The target is a CHAP domain-containing protein from Enterobacteriaceae.

Target sequence: MTWDKYAAIRHAHDRAYSNSHHKCELFVKEAIIAGGVDIHPTPSAKDMGNALIQSGFYEVYGEPVAGDVAVINAIPGHPDGHVCIYDGQKWISDFRQRSLYPGDSYRRAHPAFKLYRHY

The starting design is a 91-residue minibinder: MEEEFLRILEEYARREGEERIYEKFARGVRNDPEAREALRELLEEARNGELDPELATEWIEQVDDWAFRGTYTSSPAFFAAMLEALERFAQ

The target's site consists mostly of loops, including Y17 to H22, G77 to P79 and F95 to G103, with a helical edge carrying D104, S105, R107 and R108. The binder faces it mainly with helices 3 and 4 and the loop after them. Every structure and outcome here comes from computation, not from a lab experiment. Mutations are always in the binder, and each mutant is built on the running best and compared with it.

Could E41→A + E61→D weaken the interaction? E41, in helix 3, hydrogen-bonds to target S18, N19 and H21, while E61, in helix 4, lies near the target's similarly charged D104.

Prediction: Yes, it likely weakens it greatly, and the mutant cannot be placed reliably. Alanine cannot make the side-chain bonds of E41, a plausible cause, though E61→D may contribute.

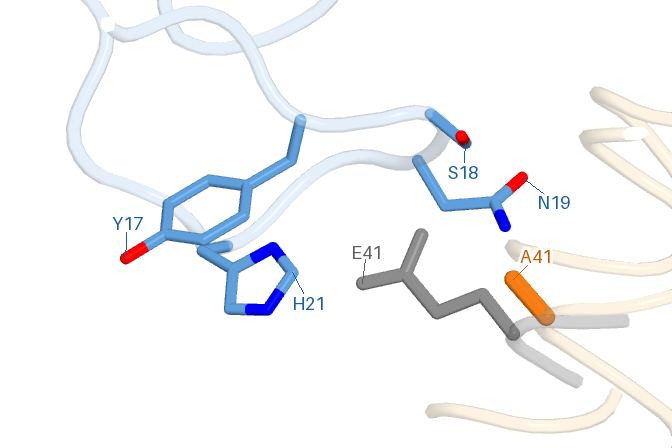
E41→A beside target Y17, S18, N19 and H21, with the old side chain gray, the new one orange and target residues blue. The close-ups each come from a single predicted structure, whose polar contacts are dashed; some don't hold up in repeat predictions, and the text doesn't count them.

Does E34→W + Y72→H weaken the interaction? E34, in helix 3, forms a salt bridge with target R96, and the loop residue Y72 rests against target D104 and R107, hydrogen-bonding to the latter.

Prediction: No, it is essentially unaffected. W34 still leans on R96 and H72 on R107, suggesting that neither the salt bridge nor the hydrogen bond is indispensable.

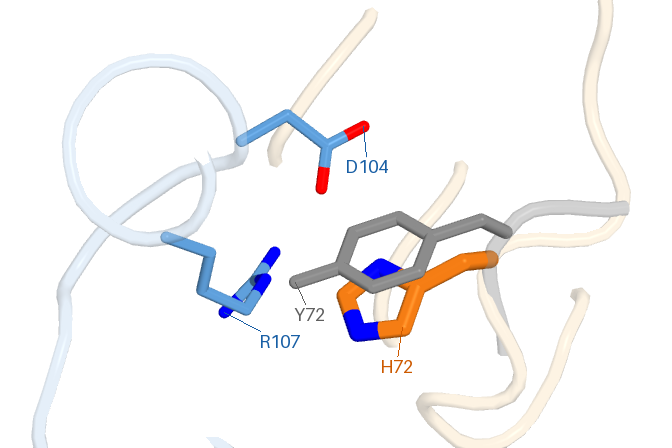
Y72→H with target D104 and R107.

Up, down or flat: how does W59→T + Y72→F affect binding? W59, in helix 4, lies against target N19 and H21 and hydrogen-bonds to the S20 backbone; Y72 bonds to target R107.

Prediction: Down. T59 touches only N19, and F72 makes no lasting contact. Either lost hydrogen bond could be responsible.

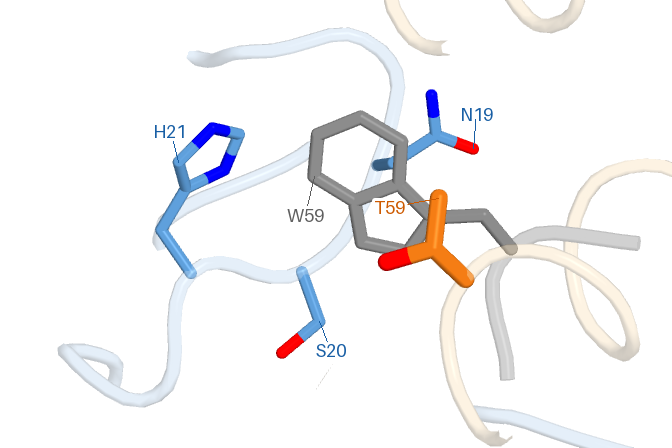
W59→T with target N19, S20 and H21.

Is E58→N + Y72→F a better binder than the running best? E58, in helix 4, touches and hydrogen-bonds to target H22, while Y72 meets target D104 and R107.

Prediction: No, it is a far poorer one, with no dependable binding position. Removing an acid beside a histidine may hurt, but the two mutations cannot be separated.

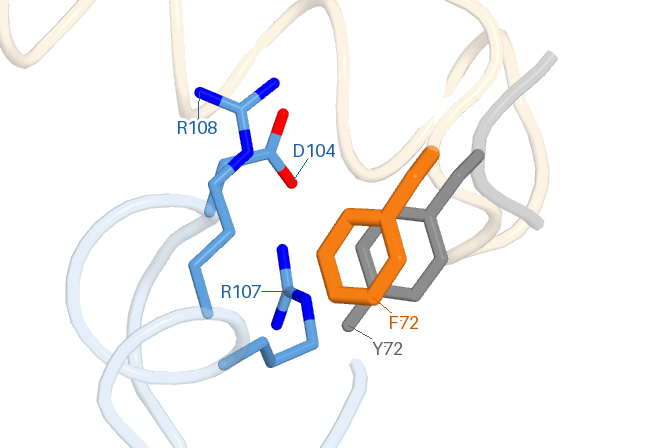
Y72→F with target D104, R107 and R108.

Is it true that A38→N binds more poorly than the running best? A38, in helix 3, hydrogen-bonds through its backbone to target N19.

Prediction: Yes, much more poorly, and no trustworthy complex emerges. The backbone approaches so closely that a larger side chain probably lacks room.

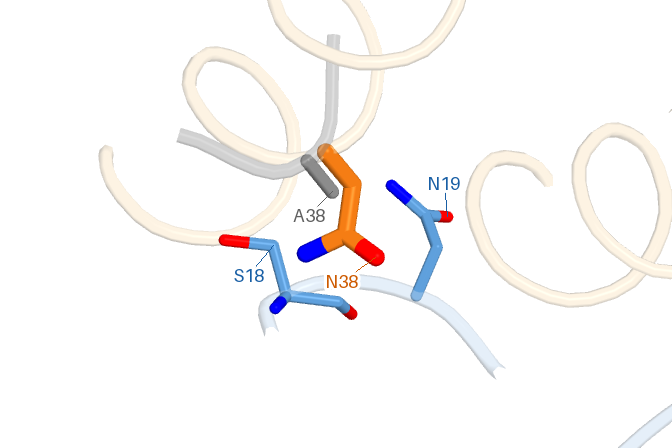
A38→N with target S18 and N19.

Which way does binding move with W59→F alone? W59 covers target N19 and H21 and bonds to the S20 backbone.

Prediction: Steeply downward, leaving the binder's placement uncertain. Phenylalanine is still aromatic but lacks tryptophan's ring NH, which points to the importance of the S20 bond.

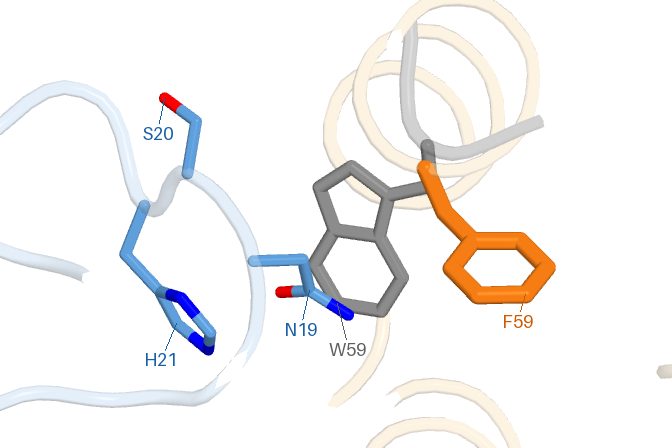
W59→F with target N19, S20 and H21.

Could E61→Y + Y72→F weaken the interaction? E61 sits near the negative charge of target D104, and Y72 contacts both that residue and R107.

Prediction: Yes, it likely weakens it. Neither new ring holds a contact, and binder R69 loses its backbone bond to target R98. Any relief from charge repulsion appears insufficient to compensate.

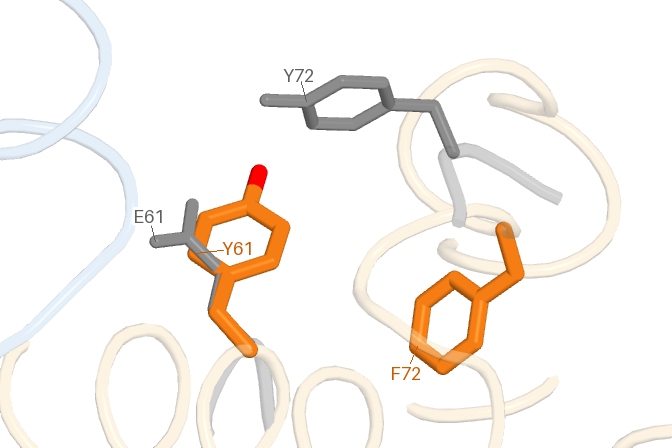
E61→Y + Y72→F, with the old binder laid onto the new pose and no target residue near enough to draw.

Does E34→K weaken the interaction? E34 lies against target R96 and pairs with its charge.

Prediction: Yes, severely, and no convincing arrangement is found. Since tryptophan was tolerated here alongside Y72→H, repulsion between lysine and R96 is a likelier cause than the missing salt bridge alone.

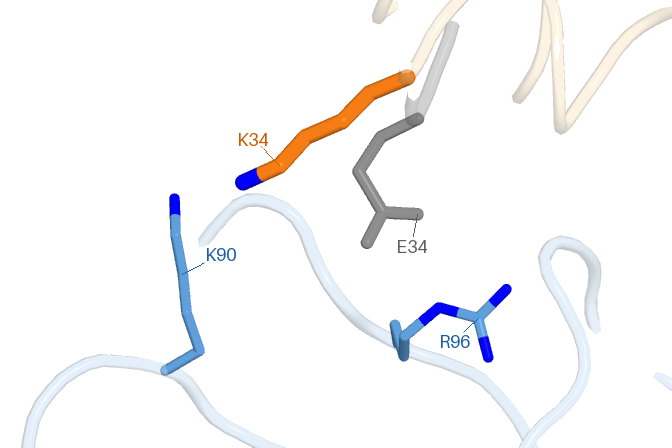
E34→K with target K90 and R96.

Is binding up, down or flat with W59→N + Q62→N? Both helix 4 residues touch target N19 and bond to the S20 backbone; W59 also reaches H21, and Q62 reaches F95.

Prediction: Up, and this becomes the running best. N59 keeps the S20 bond that threonine did not make and phenylalanine cannot. N62 bonds to target N19 and the S18 backbone while still touching F95. Binder L55 and E58 gain contacts, so the shorter amides may let the helix settle closer, though neither can take sole credit.

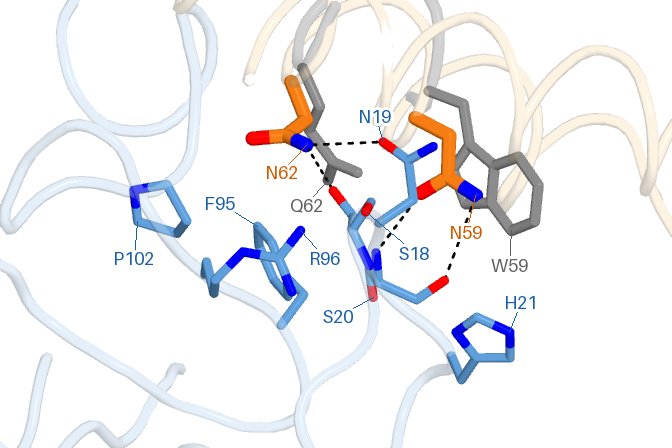
W59→N + Q62→N with target S18, N19, S20, H21, F95, R96 and P102.

Is E37→D + E54→Q a better binder than the running best? E37, in helix 3, only grazes target S18 and R96, and E54, in helix 4, has no persistent contact.

Prediction: Yes, it is the better binder, and both mutations are carried forward. D37 remains peripheral, while Q54 settles against target H22 and H78. That new contact may explain the gain, but it is not tested separately.

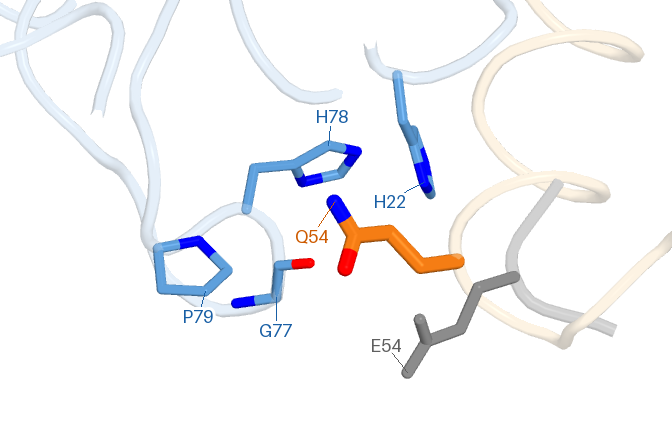
E54→Q with target H22, G77, H78 and P79.

Is it true that D52→Q binds more poorly? D52, in the loop before helix 4, just brushes target H22.

Prediction: Yes, far more poorly. Q52 makes no stable contact, and binder Q54 slips off target H78. The contacts do not explain so large a drop; perhaps aspartate stabilizes the start of the helix.

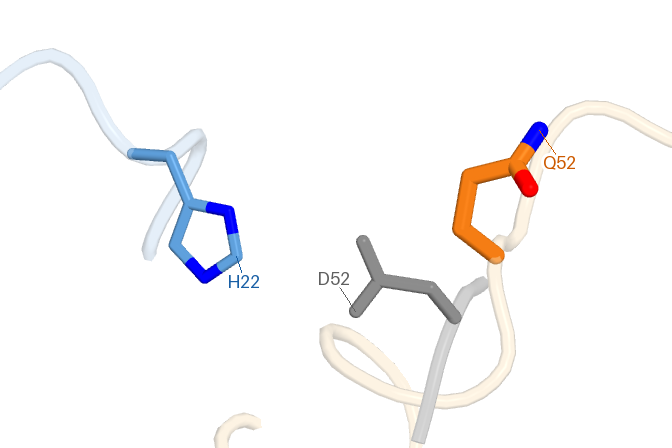
D52→Q with target H22.

In which direction does W66→D + S74→R move binding? W66, in helix 4, rests against target K90, Q97 and R98, and the loop residue S74 skims target D104.

Prediction: Sharply downward. D66 forms salt bridges with target R98 and R107, and R74 forms one with D104 while approaching the positive R108. The binder shifts, however, losing contacts at target S20, H78 and R96. The new charge pairs seem a poor substitute for tryptophan's broad surface, although R74 may share the blame.

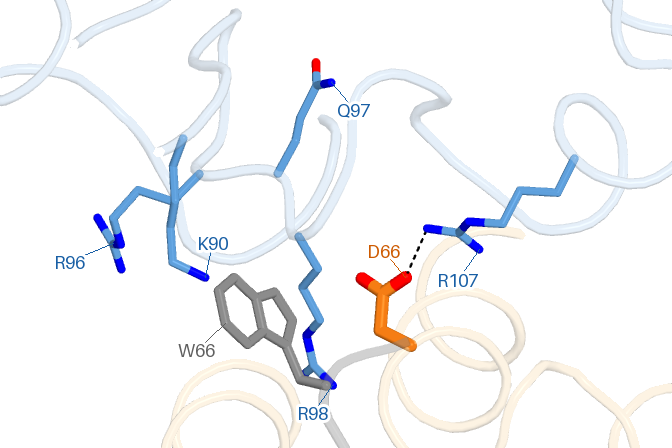
W66→D with target K90, R96, Q97, R98 and R107.

Could E45→M weaken the interaction? E45, in helix 3, hydrogen-bonds to target H21.

Prediction: Unlikely; it should strengthen it, and the mutant becomes the running best. M45 lies against H21, and binder N59 and N62 gain contacts with target N19. A flexible nonpolar chain probably suits the histidine ring, which still has binder E41 as a hydrogen-bond partner.

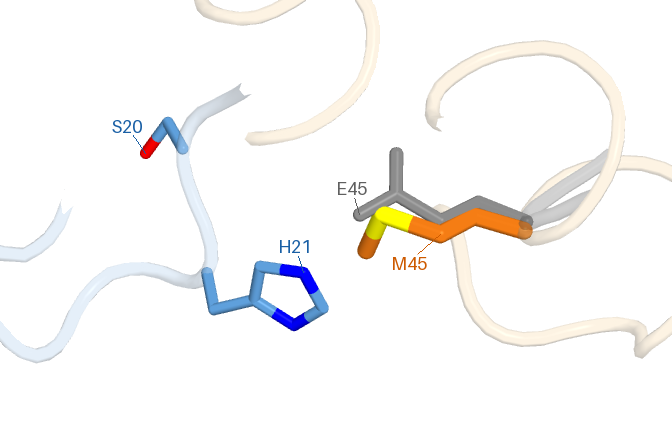
E45→M with target S20 and H21.

Does L55→M + E58→Y weaken the interaction? In helix 4, L55 nestles against target S20 and H21, while E58 now bonds to S20 and touches H78.

Prediction: Yes, it weakens it. M55 moves to H21 and H22, and Y58 spreads across target S20, H22, H78, P102 and Y106, bonding to H82. The wider contact may not repay the loss of the acid and of binder Q54's hold on H78; M55 could also matter.

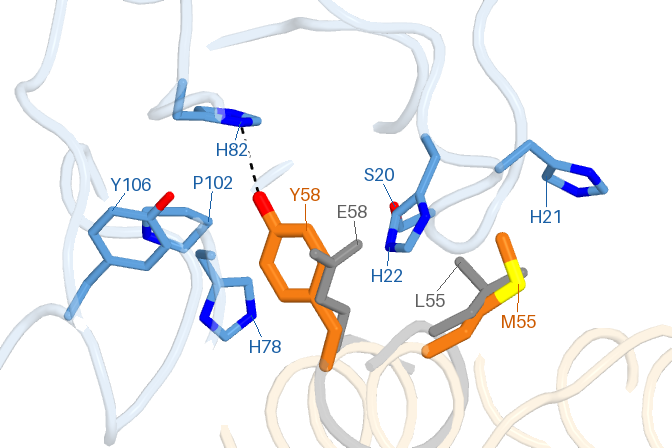
L55→M + E58→Y with target S20, H21, H22, H78, H82, P102 and Y106.

Up, down or flat: what does E41→Y + S74→N do to binding? E41 runs along target Y17, S18, N19 and H21, bonding to H21 and the S18 and N19 backbone. S74 now bonds to target D104.

Prediction: Down. Y41 keeps the same neighbours and the H21 bond but loses the backbone bonds, while N74 trades its D104 bond for contact with target R108. Either loss could account for the decline.

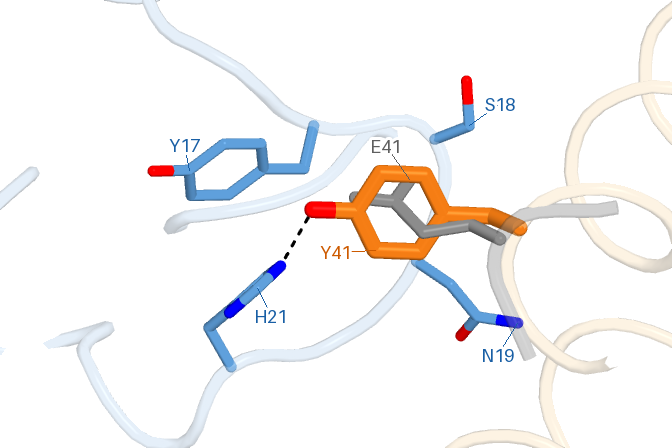
E41→Y with target Y17, S18, N19 and H21.

Is E58→D a better binder than the running best? E58 hydrogen-bonds to target S20 and leans against H78.

Prediction: No, they are on par, and glutamate stays. D58 bonds to target H22 and H78 instead. Given the paired asparagine and tyrosine mutants, charge may matter more than length among these histidines.

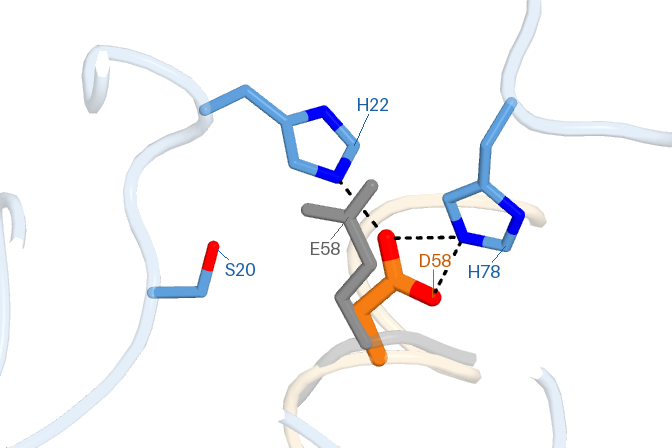
E58→D with target S20, H22 and H78.

Is it true that D37→E + N62→Q, which restores two starting residues, binds more poorly? D37 is only marginally in reach of target S18 and R96. N62 bonds to target N19 and the S18 backbone and touches F95.

Prediction: Yes, much more poorly, even though E37 gains a salt bridge with R96. Q62 still touches N19 and F95 but bonds to the target's P102 backbone instead. The longer amide probably fits the S18 and N19 patch less well, though E37 is not ruled out.

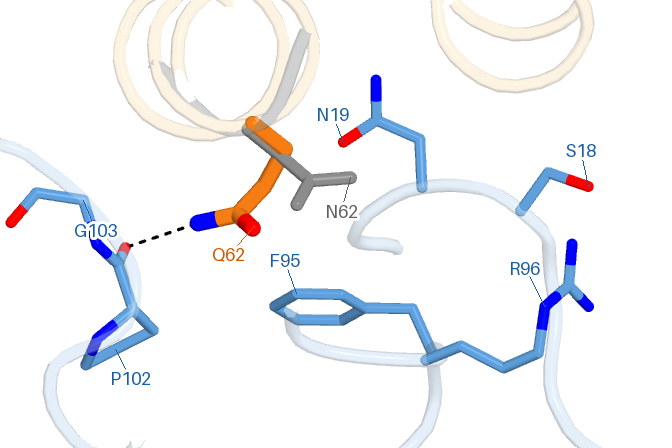
N62→Q with target S18, N19, F95, R96, P102 and G103.

The overall best carries E37→D + E45→M + E54→Q + W59→N + Q62→N. It is predicted to bind far better than the starting design, with a confidently modelled interface.

Final sequence: MEEEFLRILEEYARREGEERIYEKFARGVRNDPEARDALRELLEMARNGELDPQLATENIENVDDWAFRGTYTSSPAFFAAMLEALERFAQ

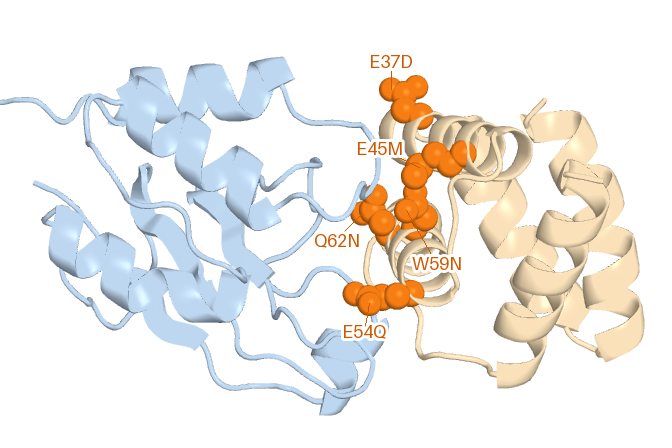
The whole final complex, with the target pale blue, the binder pale orange and side chains that differ from the start as orange spheres.

The predictions favor a binder that surrounds the target's Y17 to H22 loop with closely fitted hydrogen bonds, using glutamate at binder position 41, asparagines at 59 and 62, and a small alanine at 38. Nonpolar M45 and L55 cover target H21, while Q54 and an acid at 58 meet target H78. Across the site, binder E34 and D65 pair with target R96 and R107, W66 supplies a broad surface against Q97 and R98, and E61 and S74 bond around D104 and S105.

The predictions argue against a positive charge at 34, a larger residue at 38, phenylalanine at 59 and glutamine in place of D52. Less certainly, because these mutations came in pairs, they also disfavor replacing E41 or W66, removing the acid at 58, lengthening N62 and putting phenylalanine at 72. Extra salt bridges or wider contact do not reliably improve predicted binding when they come at the cost of the existing fit.